# Mutating a minibinder against WSC domain-containing protein ARB_07867-like

The target is WSC domain-containing protein ARB_07867-like from Haliotis rufescens.

Target sequence, possibly a single domain: MGCYPDDPNRMLKDFREESDVMTREWCLVKCREGNYTFAGLEHYTHCFCGDSYVESVYPKKAESECNTPCTGNPQQMCGGVWRLSVFICR

Starting binder: YKNIEDLSKKEAKEIIYSIRKQGMKRLSIEHYDILKEVYSREELEYYFKHPKELIKKLEEVAKNQ

All structures and outcomes here are computed by a structural model, and none has been verified by measurement.

## R26Q

The first candidate, R26Q, leaves predicted affinity about the same. It trades a positive charge in a binder loop for a neutral amide, but neither version docks reliably enough to compare contacts. The starting design remains the baseline.

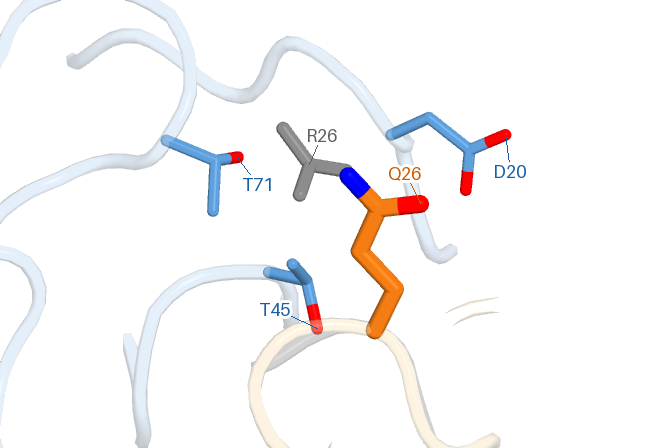
R26Q, with the old side chain in gray, the new one in orange, and target Asp20, Thr45 and Thr71 in blue. Throughout, dashed lines are the polar contacts of just the one model drawn; the text goes by what most predictions agree on, which may be fewer bonds.

## Y32F

With Y32F, predicted affinity holds roughly steady. The mutation removes a hydroxyl from the binder's second helix, and the binding mode stays uncertain, so the baseline stands.

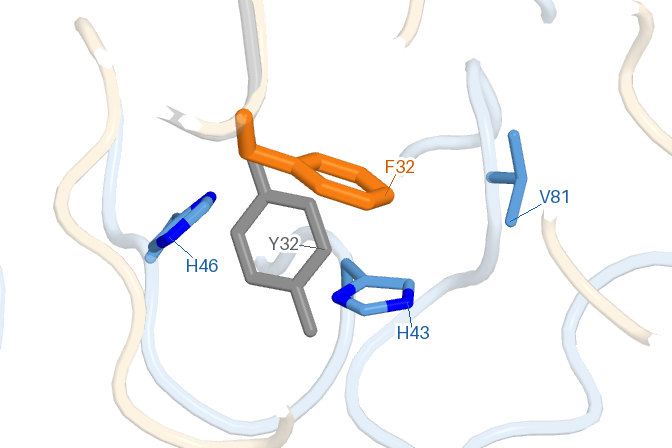
Y32F with target His43, His46 and Val81.

## K36M

Predicted affinity rises sharply with K36M. The binder now takes a well-defined position, with Met36 on its second helix resting against target Asp7, Pro8 and Trp82. Methionine is flexible like lysine but uncharged, which probably suits the nonpolar proline and tryptophan rings. This candidate becomes the baseline.

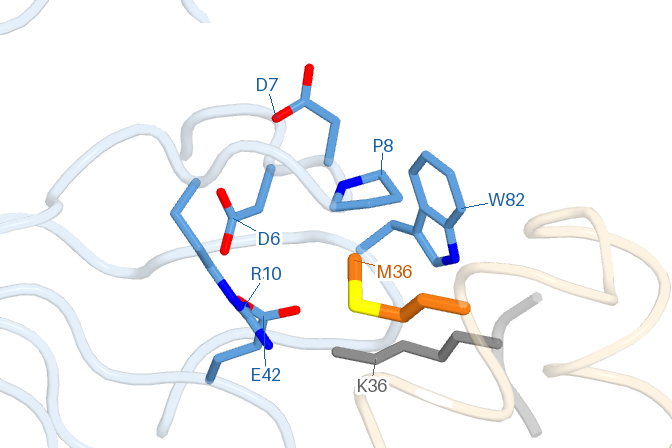
K36M with target residues including Asp7, Pro8 and Trp82.

## R41F

R41F makes predicted affinity fall. Arg41, on the binder's third helix, forms a salt bridge with target Glu65, hydrogen-bonds to the backbone of target Val81, and lies along target Val81, Trp82 and Arg83.

Phenylalanine keeps the packing but loses both polar bonds, and binder Arg26 leaves target Asp20. Those bonds seem to outweigh any repulsion from target Arg83, so the binder keeps Arg41.

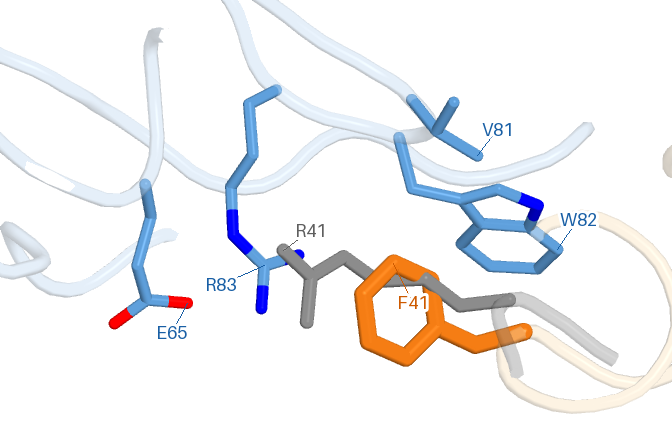
R41F with target Glu65, Val81, Trp82 and Arg83.

## Y1H

With Y1H, predicted affinity rises. Neither tyrosine nor histidine at the binder's N-terminus touches the target consistently, so the contacts do not explain the gain. Y1H joins K36M in the baseline.

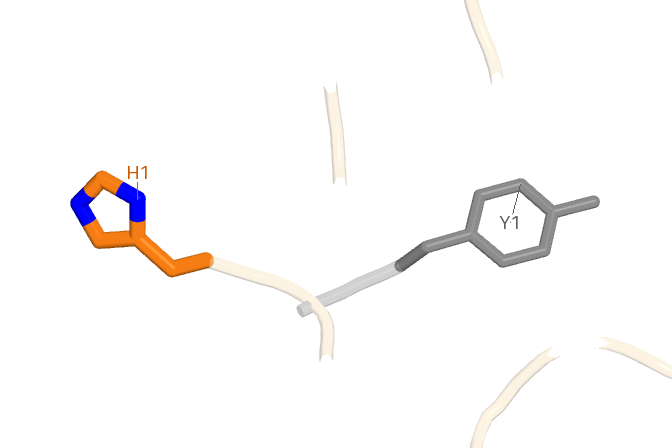
Y1H, with the old binder laid onto the new pose and no target residue near enough to draw.

## F48M

Predicted affinity rises when F48M is added. On the binder's third helix, Phe48 sits against target His43 and Val81, whereas Met48 meets target His43 and Tyr44. A flexible chain may fit between these rings better than a rigid phenyl group. The baseline now carries Y1H+K36M+F48M.

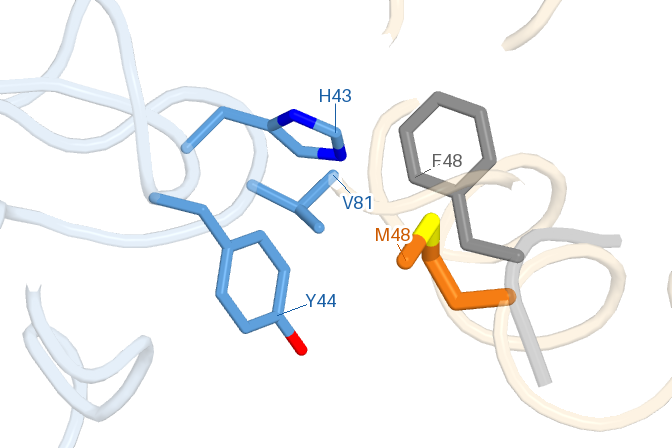
F48M with target His43, Tyr44 and Val81.

## E30K

E30K leaves predicted affinity essentially unchanged. This position on the binder's second helix makes no lasting target contact with either side chain, which probably explains why it tolerates a charge reversal. The mutation is not carried forward.

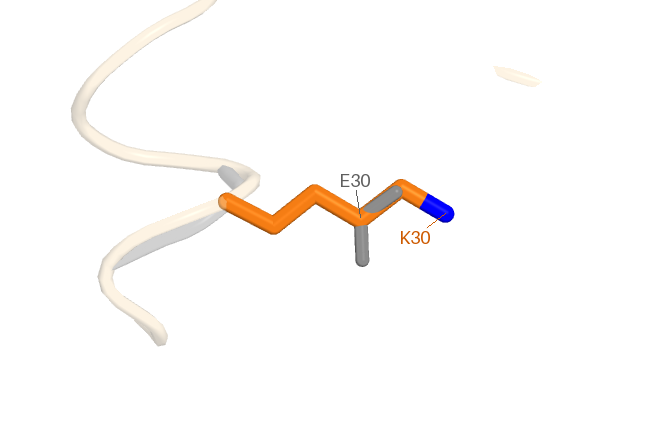
E30K, with no target residue close enough to show.

## L27T

Predicted affinity falls with L27T. The backbone of this binder loop residue still hydrogen-bonds to target His46, but binder Met48 loses touch with target Tyr44. The shorter, more polar threonine may alter how the loop sits and disturb the interface indirectly. The baseline keeps Leu27.

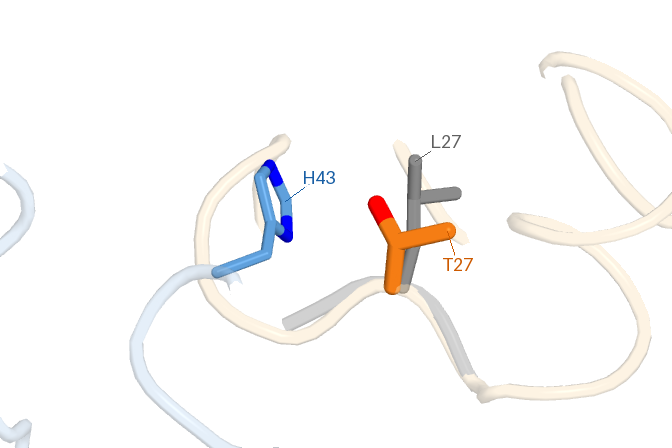
L27T with target His43.

## Y32I

Y32I brings a steep fall in predicted affinity. Binder Tyr32 nestles against target Glu42, His43 and His46, hydrogen-bonding to Glu42 and to the backbone of target Trp82. Isoleucine, with neither ring nor hydroxyl, only grazes this site.

Other contacts go too, including the salt bridge from binder Asp33 to target Arg10, suggesting that the tyrosine helps position its whole helix. The candidate is dropped.

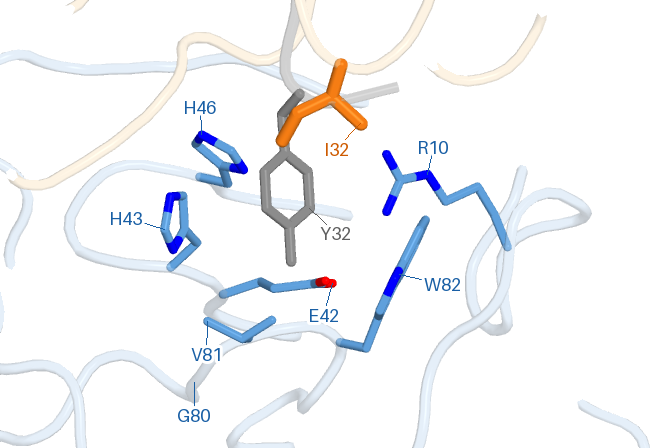
Y32I with target residues including Glu42, His43, His46 and Trp82.

## R41D

With R41D, predicted affinity falls sharply, and the binder no longer has a reliable placement. Aspartate is short and negative, so it cannot replace arginine's bonds to target Glu65 and the Val81 backbone, and Glu65 may repel it. That could explain why it costs more than phenylalanine, which retains the packing. The baseline is unchanged.

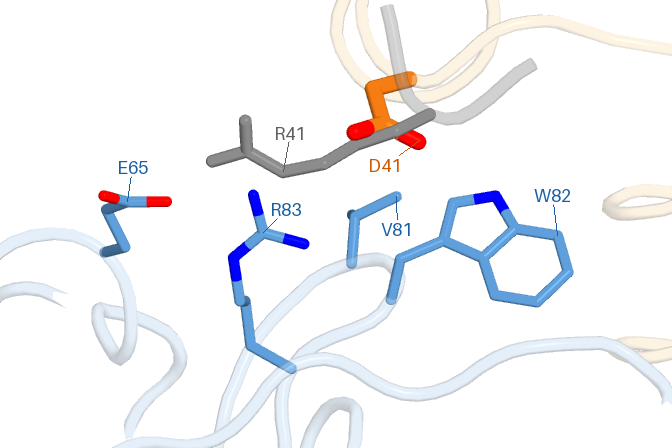
R41D with target Glu65, Val81, Trp82 and Arg83.

## Y32R

Predicted affinity falls a long way with Y32R. Docking becomes uncertain, leaving no new contacts to interpret. Arginine could in principle pair with target Glu42, but it apparently cannot stand in for the tyrosine ring beside target His43 and His46. The binder keeps Tyr32.

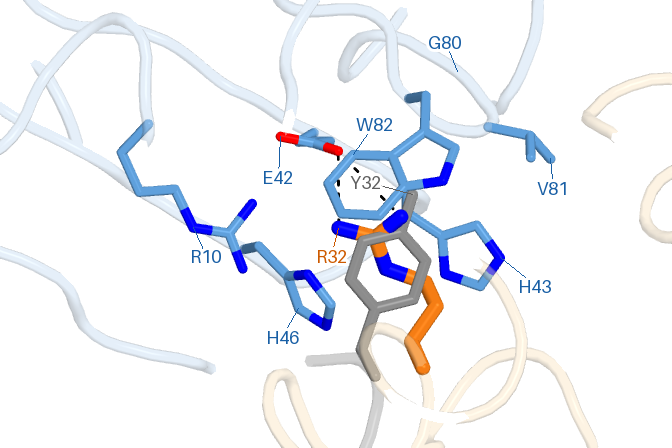
Y32R with target residues including Arg10, Glu42, His43 and His46.

## I29F

The I29F candidate shows a large fall in predicted affinity. Ile29, on the binder's second helix, fits against target Arg16, Glu17, Glu18, His46 and Phe48. Phenylalanine touches the same residues and adds a hydrogen bond from its backbone to Glu18, so the contacts do not account for the loss. The ring may simply be the wrong shape, and it is not adopted.

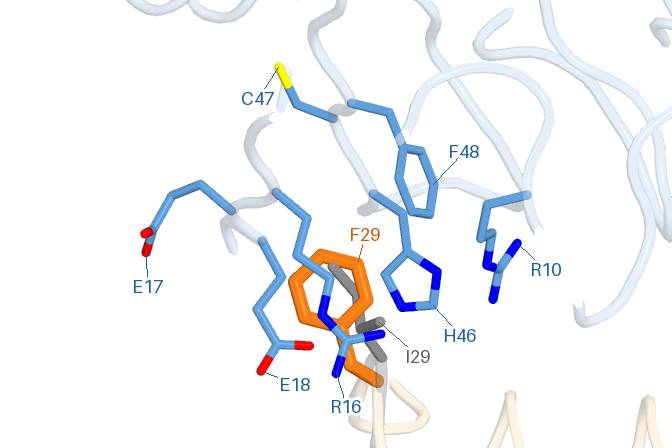
I29F with target residues including Arg16, Glu18, His46 and Phe48.

## Y32F on the Y1H+K36M+F48M baseline

On this baseline, Y32F makes predicted affinity fall steeply. The ring still meets target His43 and His46 and now touches Val81, but the hydrogen bonds to target Glu42 and Trp82 vanish. Binder Asp33 also loses target Arg16, and binder Met36 loses target Asp7 and Pro8.

The hydroxyl therefore appears to be an anchor, and it is retained. The same mutation looks neutral in the starting design, probably because there is no settled interface to disrupt.

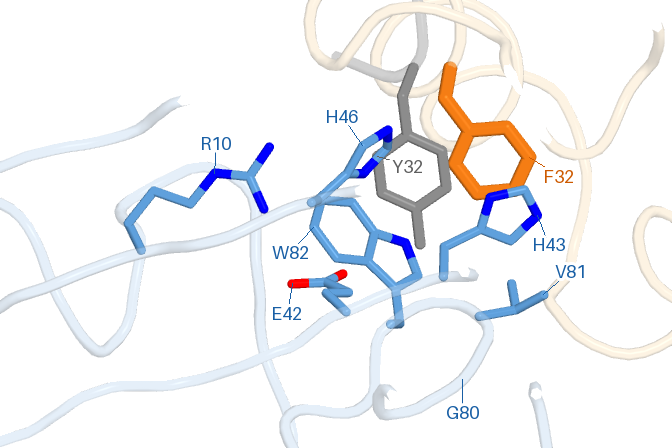
Y32F with target residues including Glu42, His43, His46 and Trp82.

## L44V

Predicted affinity falls with L44V. Both side chains reach target Val81 from the binder's third helix, but with valine, binder Met36 and Glu37 lose their contacts around target Pro8, while binder Arg26 picks up target Asp20 and Thr71. The shorter side chain may let the binder tilt. Leu44 stays in the baseline.

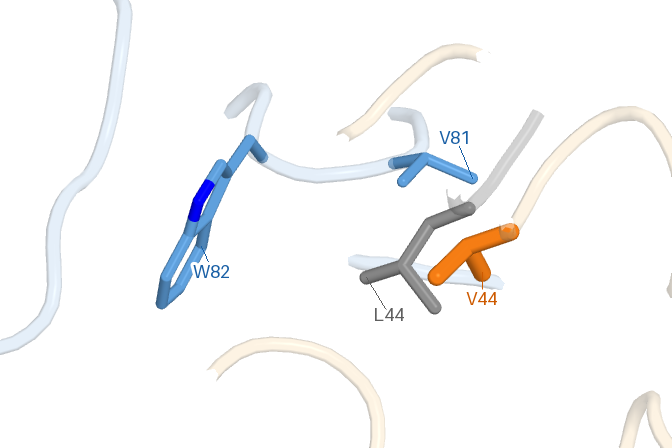
L44V with target Val81 and Trp82.

## L27N

L27N causes a large fall in predicted affinity. Asparagine preserves the backbone hydrogen bond to target His46 and adds a bond to target His43, so the contacts offer no clear cause. Taken with L27T, the result suggests that this binder loop needs leucine's nonpolar bulk. The candidate is set aside.

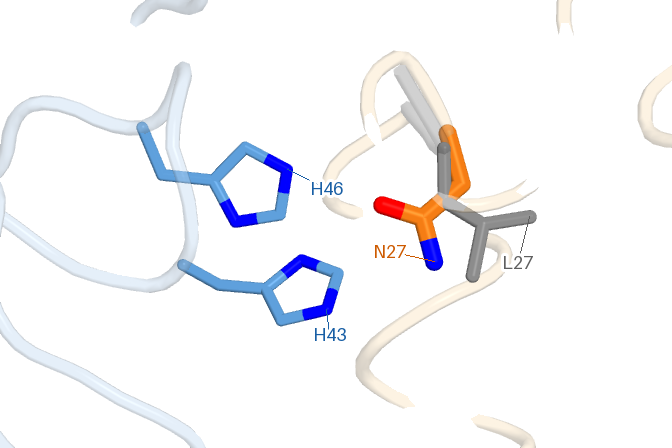
L27N with target His43 and His46.

## E45A

With E45A, predicted affinity falls. Glu45, on the binder's third helix, leans on target Val81, which alanine scarcely reaches. Binder Arg41 also stops packing against Val81, and binder Met48 leaves target Tyr44. Glutamate seems useful here for its length, and the baseline keeps it.

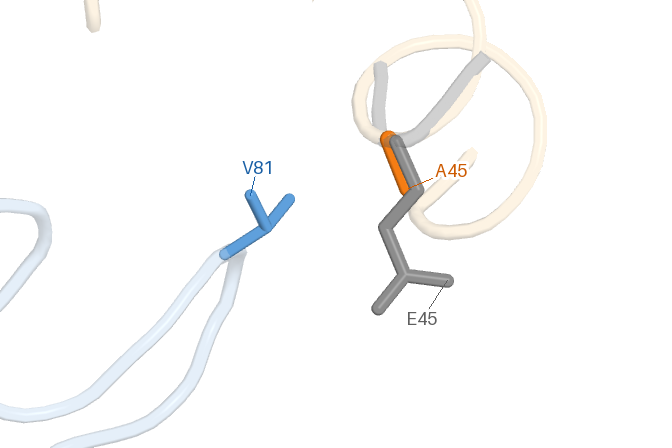
E45A with target Val81.

## M36F

Predicted affinity falls sharply with M36F. Phenylalanine holds on to target Trp82 but gives up Asp7 and Pro8. New contacts elsewhere come with further losses, including the salt bridge between binder Asp33 and target Arg16. Since both lysine and phenylalanine fare much worse, the site seems to favor a side chain that is nonpolar as well as flexible. Binder Met36 stays.

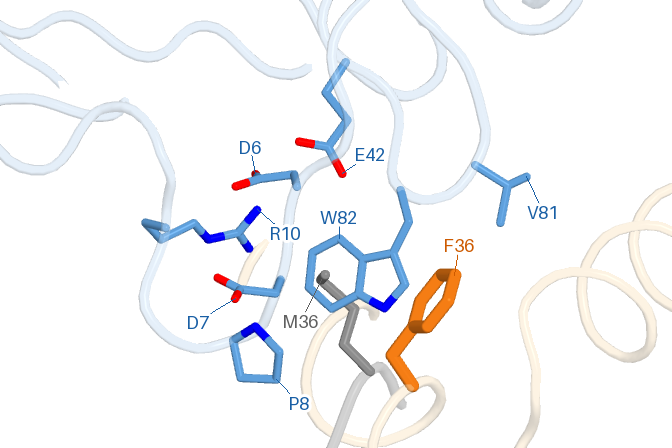
M36F with target residues including Asp7, Pro8 and Trp82.

## I29S

I29S produces a steep fall in predicted affinity. Serine replaces isoleucine's broad packing with hydrogen bonds to target Arg16 and Glu18. Binder Met36 and Glu37 lose the patch around target Pro8 as binder Arg26 gains target Asp20 and Thr71. The new bonds apparently cannot repay the lost packing, and the baseline stands.

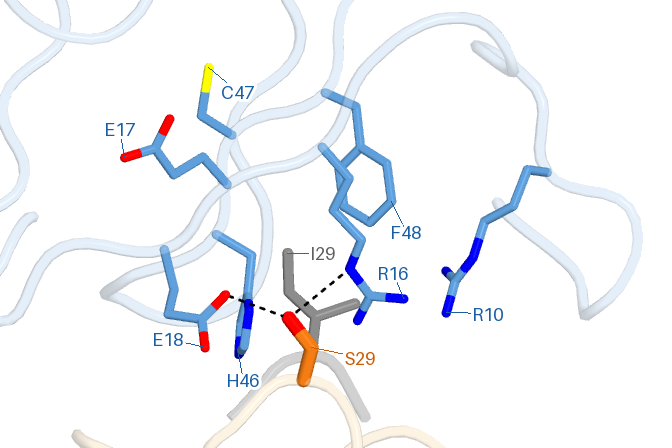
I29S with target residues including Arg16, Glu18, His46 and Phe48.

## I29D

With I29D, predicted affinity falls far below the baseline. Aspartate forms a salt bridge with target Arg16 and a hydrogen bond with target His46, but it sits near the negative charge of target Glu18 and no longer touches Phe48. Binder Met36 and Glu37 again lose target Pro8.

Repulsion may contribute, but the phenylalanine and serine results suggest a broader preference for isoleucine's nonpolar shape. The mutation is discarded.

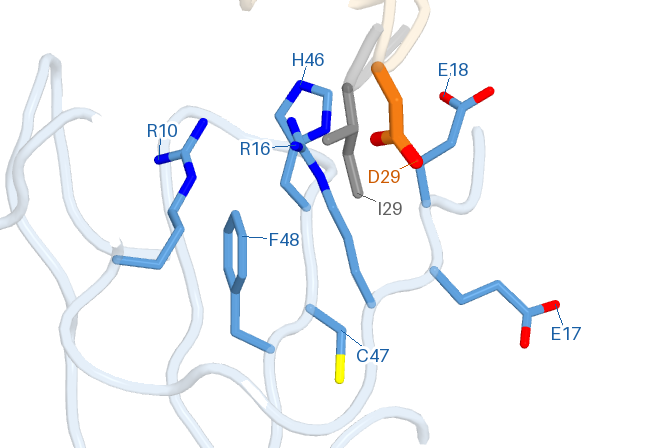
I29D with target residues including Arg16, Glu18, His46 and Phe48.

## The final design: Y1H+K36M+F48M

The best design overall carries Y1H+K36M+F48M. Its predicted affinity is far above that of the starting binder, and its interface is modelled with confidence.

Final binder: HKNIEDLSKKEAKEIIYSIRKQGMKRLSIEHYDILMEVYSREELEYYMKHPKELIKKLEEVAKNQ

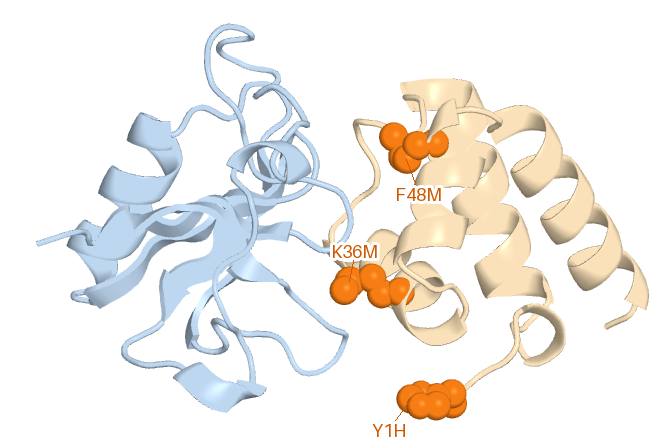
The final complex, with the target in pale blue, the binder in pale orange and the mutated side chains as orange spheres.

## What this target wants from a binder

On the binder's second helix, the predictions favor a branched aliphatic Ile29 against target His46 and Phe48, a Tyr32 with both ring and hydroxyl beside target Glu42, and a flexible, nonpolar Met36 against target Pro8 and Trp82. Binder Asp33 adds salt bridges to target Arg10 and Arg16, though no mutation tests it directly.

On the third helix, they favor a long, positive Arg41 facing target Glu65, enough reach at Leu44 and Glu45 to cover target Val81, and Met48 against target His43 and Tyr44. In the binder's loops, Leu27 is preferred, as is His1 for reasons the contacts leave open.

The predictions argue against bulky rings at binder positions 29 and 36, small polar residues at 27 and 29, removing or reversing the charge at 41, shortening 44 or 45, and replacing Tyr32. They also suggest that an extra hydrogen bond or salt bridge is a poor trade when it costs close packing.